Designing a nanobody against a HigA antidote protein

The target is a bacterial addiction module antidote protein of the HigA family, or possibly one domain of it. Its sequence is: MIPEFAGTAESVSRDEGLYRPHPGDVFKRRCLSKSRLKQPEIAALMGISPKHLSRFINGHVSVQIELARKLESVTNISAAAWLNYQNAYDLYKTSSSKPAKQLIYG

The site consists of helices and adjoining loops, with a mixture of hydrophobic, polar and charged side chains.

The binder is a 117-residue nanobody that starts as: QVQLVESGGGLVQPGGSLRLSCAASRSLSEFPYLGWYRQAPGKERESVASHINGAVLLYADSVKGRFTISRDNAKNTVYLQMNSLKPEDTAVYYCTTASRRSLIESWGQGTQVTVSS

Modelled complex:
Amino acid sequence: MIPEFAGTAESVSRDEGLYRPHPGDVFKRRCLSKSRLKQPEIAALMGISPKHLSRFINGHVSVQIELARKLESVTNISAAAWLNYQNAYDLYKTSSSKPAKQLIYG
Amino acid sequence: QVQLVESGGGLVQPGGSLRLSCAASRSLSEFPYLGWYRQAPGKERESVASHINGAVLLYADSVKGRFTISRDNAKNTVYLQMNSLKPEDTAVYYCTTASRRSLIESWGQGTQVTVSS
């Protein structure tokens, strides 16, 4: 018999209204803080322009697969993890406009 | 773990030249970033020159046209040719590398360059 926790369904759905930083802020805080390389050097290592890197760090560029792979190439954080950071931010950002739930089954 | 040993520093008059060397304990091809930083008294460490992914050369604006980074893969050595030296170039110069999978750098112990009349 598997024990059940009160509020299990609600705890699994997570609180989407809870603040989630943009992935650029995660990169700044968890990755840049460990390096003395300058942003132009980091951009060159990633194969992107310094402007593109700056826009990412400042929250103006979303992580898609290409950028996630480039971030993985210069950090110890997987491309999948970068995409998850982006998804969490996007859900937070849109939590106040969440559509009404309408199941298509059962 | 790479060991980096800088040499070639010294005292030189303004307008003079020096060539810094950085011997690495492993093949330079293992490091997508190879670079030189410097730290002047009372100032923060600053990037001077870098050679990235075997092709891209980046220089600080203050040294463009005067300094040249290069490498000799057969000798596992990175060079910084410094021409037209100015008193403002006085600093400890450090050779550095970074790994592909993280932005953590390895650093040498540094070599002193002093430019004064």

Numbering runs sequentially along each chain and follows no antibody scheme. Every structure and every effect on binding here is a computational judgment, not a measurement. Each round alters the current lead, which is replaced only when a variant outperforms it.

1. Is predicted binding to the target worse or better with Leu103 to Ser, in the binder's CDR3? Worse. A hydrophobic side chain gives way to a small polar one, which may remove useful nonpolar surface. Neither the starting design nor this variant can be placed reliably on the target, so no contacts confirm that reading.

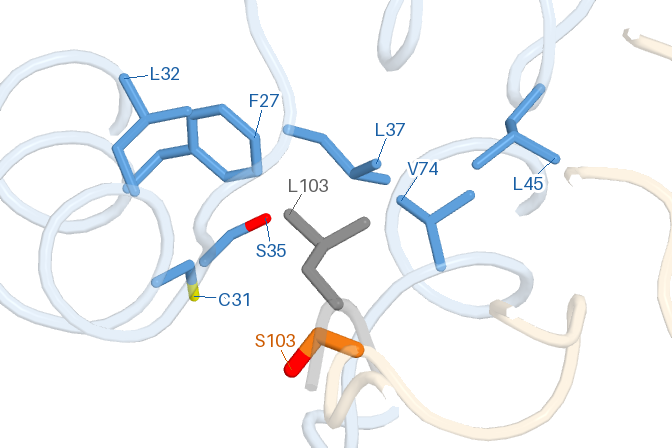
Leu103 to Ser, with the old side chain in gray, the new one in orange and target residues, including Phe27, Cys31 and Val74, in blue. In every panel, a dashed line is a polar contact in that particular model; the text counts only contacts that most of the models share.

2. Does Tyr33 to Ile, in CDR1, make the modelled association less stable? Yes, it does. The substitution trades an aromatic ring and its hydroxyl for a branched aliphatic group. Either feature could be missed, but the binder's placement remains too uncertain to say.

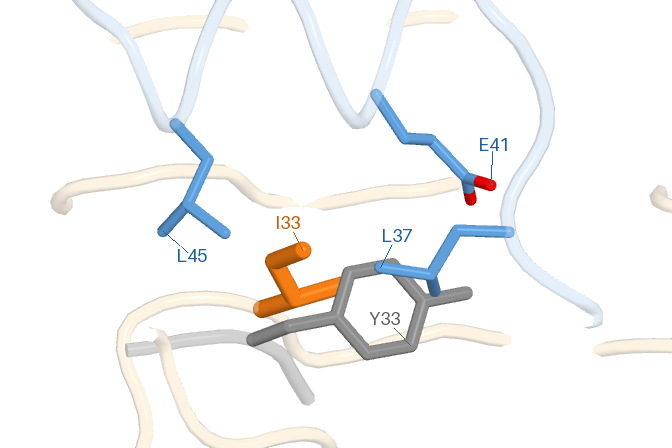
Tyr33 to Ile beside target Leu37, Glu41 and Leu45.

3. Is Ser50 to Lys in CDR2, with Arg101 to Thr in CDR3, an upgrade for binding? No, it is a predicted downgrade. One loop gains a positive charge while the other loses one. With no dependable pose and both changes made together, the cause stays open.

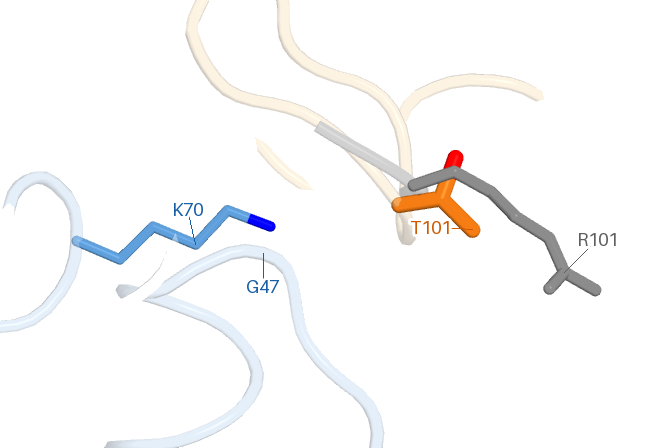
Arg101 to Thr with target Gly47 and Lys70, the old binder laid onto the new pose.

4. Do Leu58 to Trp in CDR2 and Arg100 to Gln in CDR3 make this a weaker binder? Yes, it is predicted to be weaker. The first adds bulk and the second removes a charge, but there is still no trustworthy interface to interpret. The starting design remains the current lead.

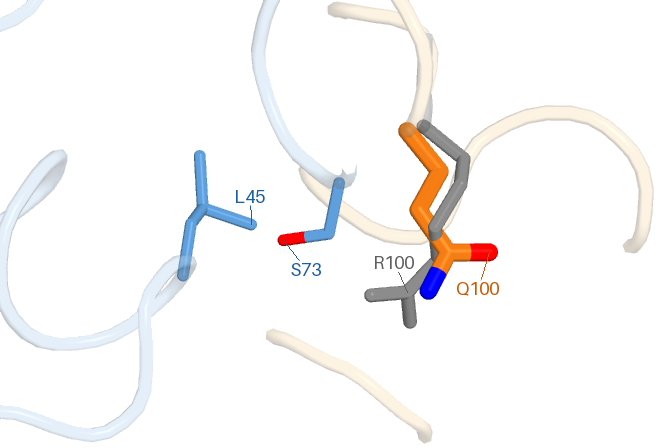
Arg100 to Gln with target Leu45 and Ser73.

5. Does Leu57 to Ile, in CDR2, improve binding? Yes, the predicted gain is large. The binder now takes up a defined pose, although Ile57 itself makes no consistent contact with the target. Moving the side chain's branch point nearer the backbone may favor a useful local conformation, an indirect effect that the contacts cannot establish. This variant becomes the current lead.

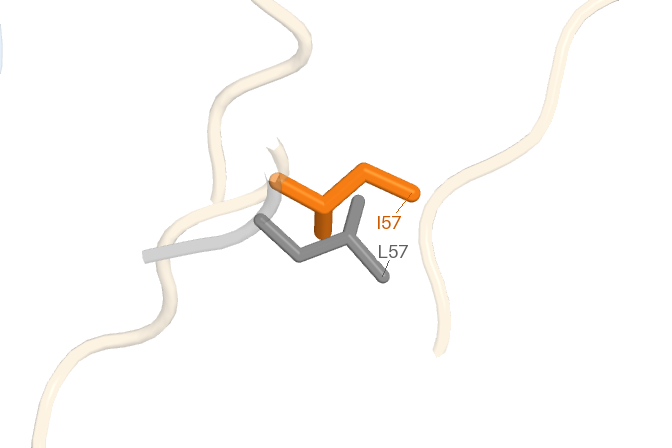
Leu57 to Ile, with no target residue near enough to be drawn.

6. If the binder carried Ile52 to Val, in CDR2, would its binding get stronger? No, it is expected to weaken sharply. Both residues rest against target Glu41, Ala44 and Leu45. Despite new packing by binder Ile57 and Leu58, binder Tyr33 and Ser47 lose their hydrogen bonds to Glu41, and binder Asn53 loses its bond to the Leu45 backbone. The smaller side chain may let the interface shift.

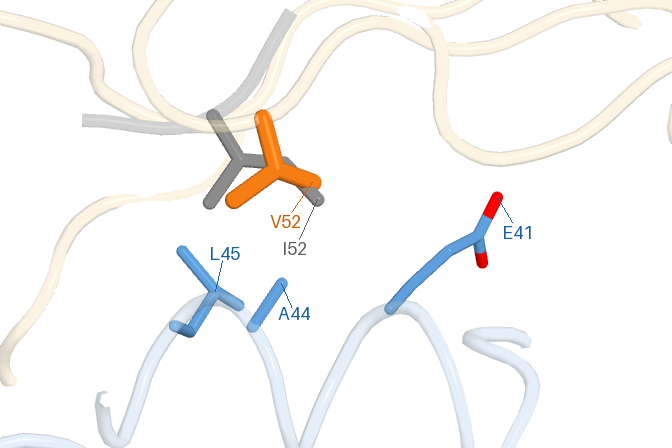
Ile52 to Val beside target Glu41, Ala44 and Leu45.

7. Is predicted binding worse or better with Tyr33 to Phe in CDR1 and Ala55 to Glu in CDR2? Far worse. Phe33 keeps the ring's contacts with target Leu37, Glu41 and Leu45 but lacks the hydroxyl that bonds to Glu41. Position 55 has no steady partner before or after. Binder Arg101 gains a salt bridge to target Glu72 while losing hydrogen bonds to the backbone of Glu72 and Thr75. This round alone cannot separate the substitutions.

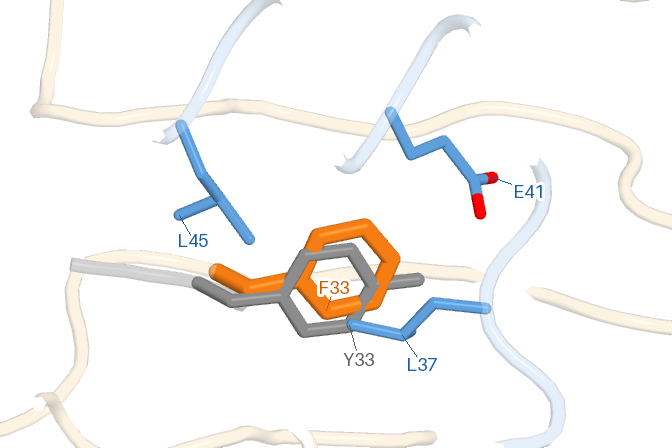
Tyr33 to Phe beside target Leu37, Glu41 and Leu45.

8. Does Tyr33 to Phe, paired with Ala98 to Val in CDR3, make the association less stable? Yes, much less stable in the model. Phe33 again gives up the hydrogen bond to target Glu41, while Val98 reaches target Leu37, which alanine does not steadily touch. Binder Arg101 loses its hold on target Glu72 and Ser73, suggesting that the added packing comes at a cost to CDR3.

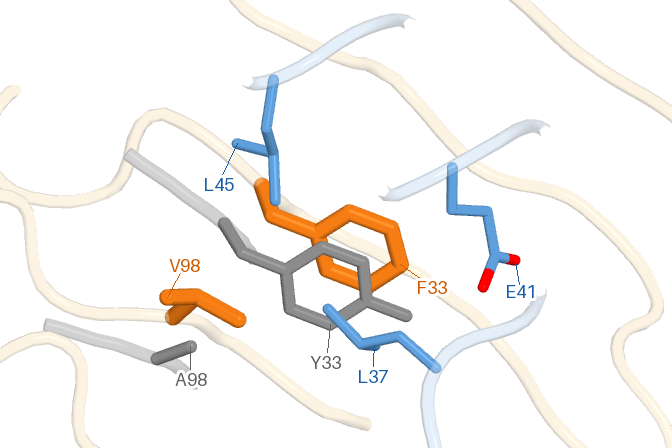
Tyr33 to Phe and Ala98 to Val with target Leu37, Glu41 and Leu45.

9. Is Ala55 to Glu alone an upgrade over the current lead? No, it is a steep predicted downgrade. Neither residue consistently touches the target, yet binder Asn53 loses its bond to target Leu45, and binder Arg101 loses contacts with target Glu72 and Thr75. The new negative charge may disturb the fit indirectly. It could be enough to explain round 7.

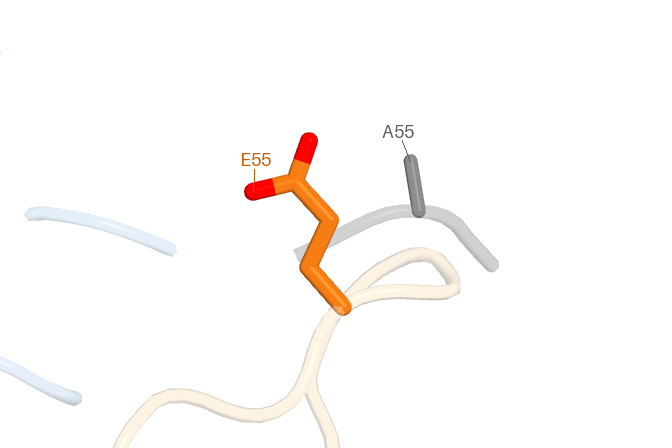
Ala55 to Glu, with no target residue close enough to show.

10. Do Tyr33 to Phe and, in CDR2, Leu58 to Ile make this a weaker binder? No, a stronger one by prediction. Phe33 retains its packing without the bond to target Glu41, and Ile58 stays against Glu41 but leaves target Pro40. Binder framework Tyr37 now meets target Leu37 and Glu41 and bonds to the Lys38 backbone, while binder Glu105 lets go of Leu37. The framework contacts may outweigh the losses, though neither substitution earns the credit alone. Both enter the current lead.

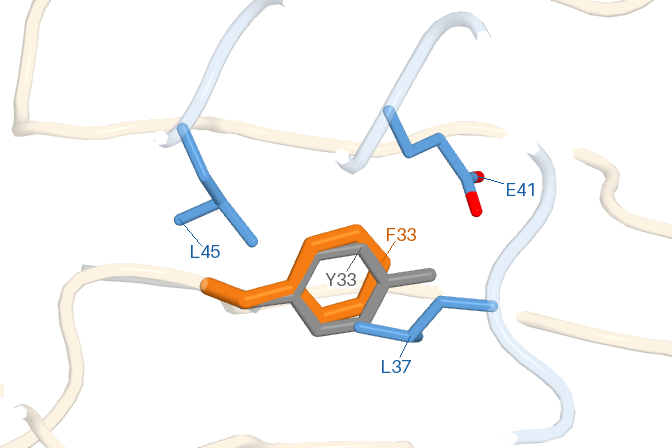
Tyr33 to Phe with target Leu37, Glu41 and Leu45.

11. Does Ala98 to Val on its own improve binding? No, it makes computed binding much worse. Alanine only grazes target Leu37, whereas valine packs against it. However, binder Arg101 pulls away from target Glu72, as in round 8, and binder Asn53 switches its hydrogen bond from the backbone of target Leu45 to Ala44. The extra bulk may unsettle neighboring contacts in this design.

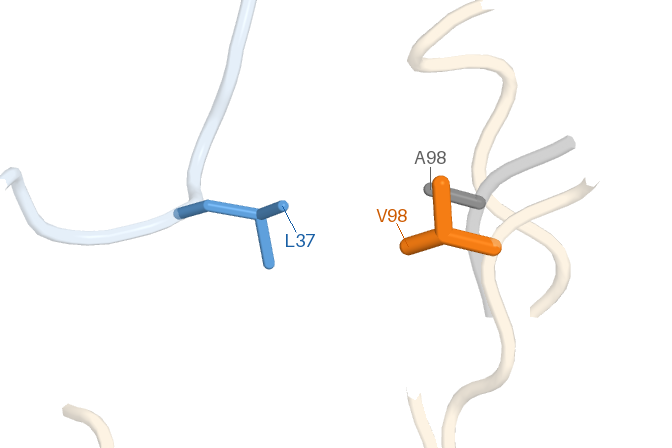
Ala98 to Val beside target Leu37.

12. If the binder carried Ile52 to Val and Arg101 to Leu, would binding get stronger? No, it is predicted to weaken greatly. Val52 keeps target Ala44 and Leu45 but no longer reaches Glu41. Leu101 still pairs its backbone with the target's, but its side chain cannot reproduce arginine's hydrogen bonds to the backbone of target Glu72 and Thr75. Since Val52 is already harmful in round 6, leucine's share of the loss is unclear.

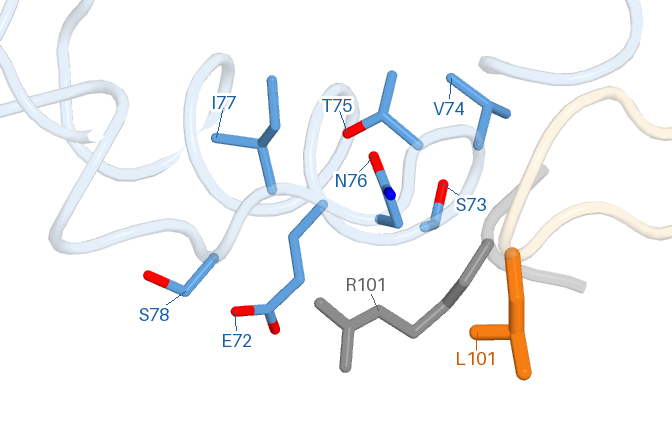
Arg101 to Leu beside the target stretch from Glu72 to Ser78.

13. Is modelled binding worse or better with Pro32 to Met in CDR1 and Leu103 to Trp in CDR3? Far worse. In the current lead, Pro32 touches target Leu45, and Leu103 nestles among target Phe27, Cys31, Ile42 and Val74. The variant has no reliable pose. Tryptophan may be too large for that hydrophobic pocket, and removing proline may loosen CDR1.

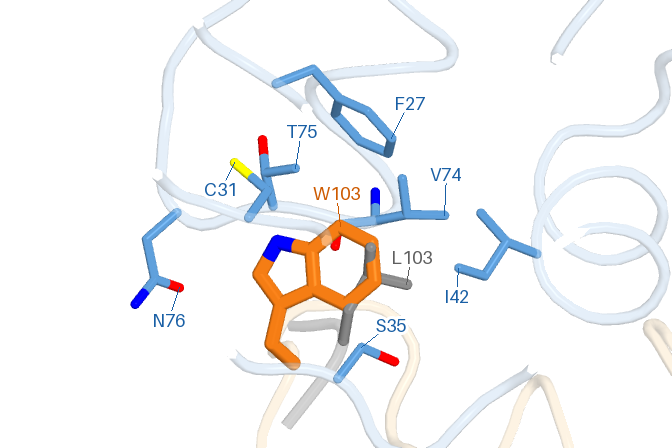
Leu103 to Trp with target residues including Phe27, Cys31, Ile42 and Val74.

14. Do Ile52 to Phe and Arg101 to Gly make the association less stable? Yes, predicted stability falls sharply. Ile52 ordinarily lies against target Glu41, Ala44 and Leu45, and Arg101 bonds along the target backbone between Glu72 and Asn76. The variant cannot be placed with confidence. A ring could crowd the first patch, while glycine removes a bonding side chain and could make CDR3 too flexible.

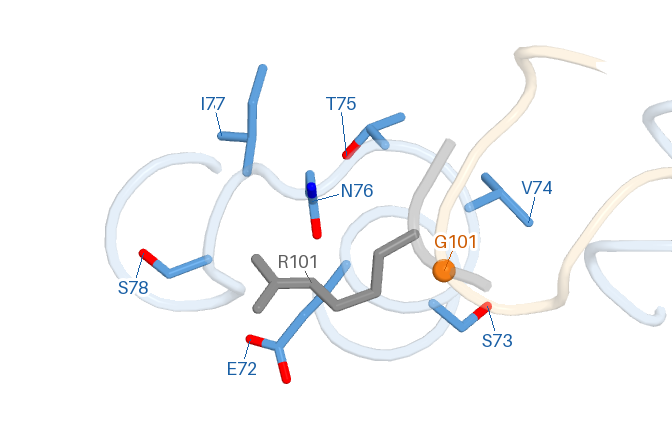
Arg101 to Gly beside target residues Glu72 through Ser78.

15. Is Ala98 to Val with Glu105 to Met, both in CDR3, an upgrade over the current lead? Yes, it is a predicted upgrade. Val98 again packs against target Leu37. Met105 gives up glutamate's hydrogen bond to the backbone of target Arg36, but keeps touching that residue and also reaches Leu37. Valine alone fares badly on the same lead in round 11, so methionine makes the difference, perhaps by completing a hydrophobic cluster around Leu37. It is not tested without valine, and both are carried forward.

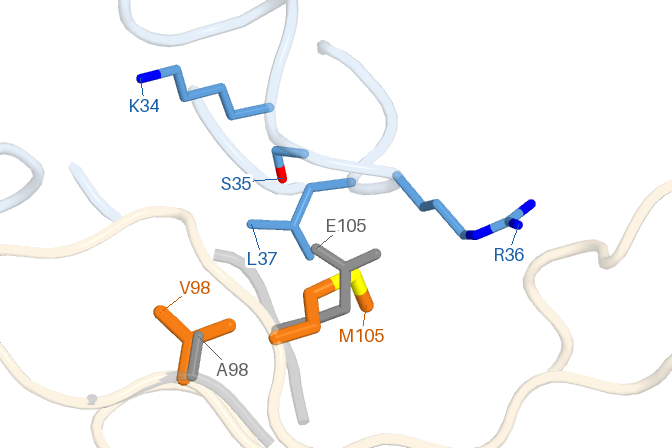
Glu105 to Met and Ala98 to Val with target Lys34, Ser35, Arg36 and Leu37.

16. Do Leu103 to Ile and Met105 to Tyr make this a weaker binder? Yes, it is expected to be much weaker. Leu103 occupies its pocket while its backbone bonds to target Ser35 and Val74, and Met105 covers target Arg36 and Leu37. After the substitutions, the pose is uncertain. Isoleucine's different branching or tyrosine's rigid ring may fit poorly.

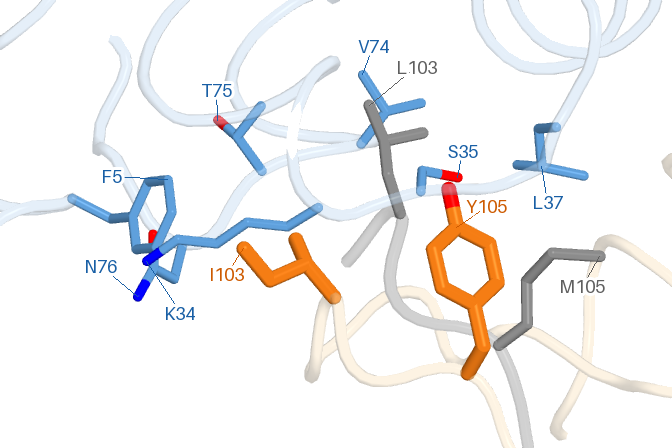
Leu103 to Ile and Met105 to Tyr, laid onto the earlier design's pose, with target residues including Ser35, Leu37 and Val74.

17. Does Ser50 to Thr in CDR2, with Ser102 to Ala in CDR3, improve binding? No, predicted binding is far worse. Ser50 only brushes target Glu41, and Ser102 bonds to target Val74 backbone to backbone, as alanine could in principle. The variant nevertheless lacks a dependable pose, which these contacts do not explain.

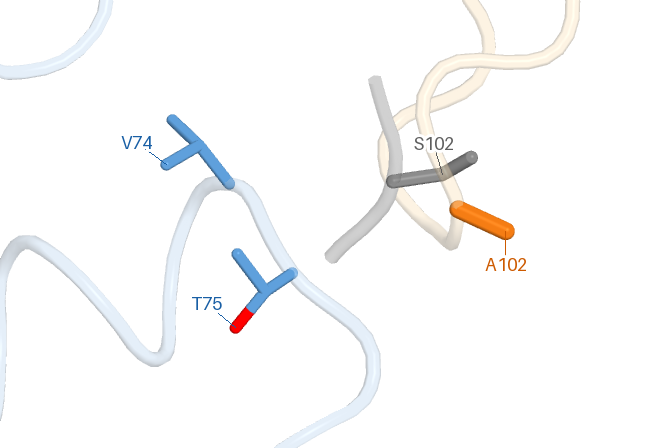
Ser102 to Ala beside target Val74 and Thr75.

18. If the binder carried Pro32 to Phe and Arg101 to Leu, would binding get stronger? No, the model has it weakening severely. Pro32 rests on target Leu45 in the current lead, and Arg101 bonds to the backbone of target Ser73, Thr75 and Asn76. The variant's placement is unreliable. Losing proline's rigidity, arginine's hydrogen-bonding side chain or both may be responsible.

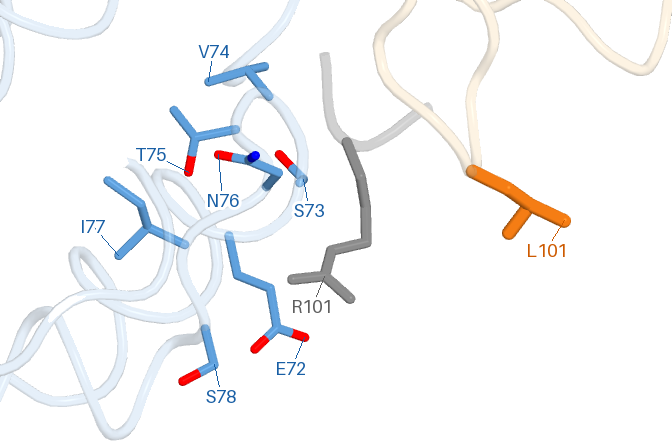
Arg101 to Leu, laid onto the earlier design's pose, with target Glu72 through Ser78.

The best design is the lead from round 15, carrying Tyr33 to Phe, Leu57 to Ile, Leu58 to Ile, Ala98 to Val and Glu105 to Met. It has a confidently modelled interface and is predicted to bind far better than the start. Its sequence is: QVQLVESGGGLVQPGGSLRLSCAASRSLSEFPFLGWYRQAPGKERESVASHINGAVIIYADSVKGRFTISRDNAKNTVYLQMNSLKPEDTAVYYCTTVSRRSLIMSWGQGTQVTVSS

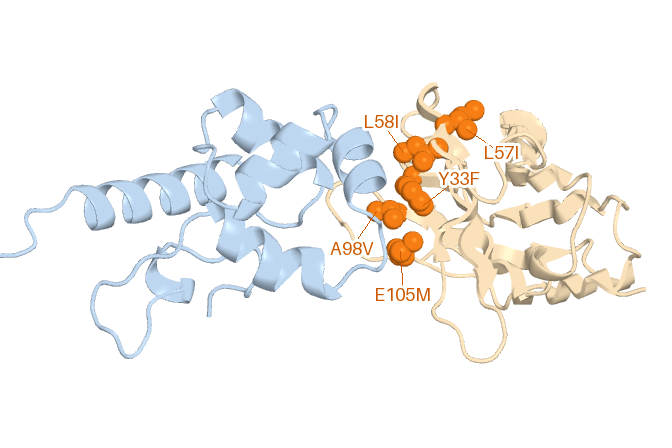
The whole final complex, with the target in pale blue, the binder in pale orange and side chains that differ from the start as orange spheres.

The predictions favor a binder that combines closely fitted hydrophobic side chains with backbone hydrogen bonds. In CDR3, Leu103 fills the pocket formed by target Phe27, Cys31, Ile42 and Val74, while binder Arg101, Ser102 and Leu103 pair with the target backbone from Ser73 to Asn76. Binder Val98 and the flexible Met105 are favored together over target Leu37.

Along the target helix bearing Glu41, Ala44 and Leu45, the favored binder presents nonpolar Pro32, Phe33, Ile52 and Ile58, with hydrogen bonds supplied by Tyr37, Ser47 and Asn53. Isoleucine is strongly preferred to leucine at binder position 57, despite making no steady contact.

The predictions disfavor Ser103, Ile33, Val52, Glu55, and Val98 without Met105 in the binder. Replacing Pro32, Ser50, Arg101 or Ser102, or putting Trp or Ile at position 103, also looks unpromising, although that evidence comes only from paired substitutions.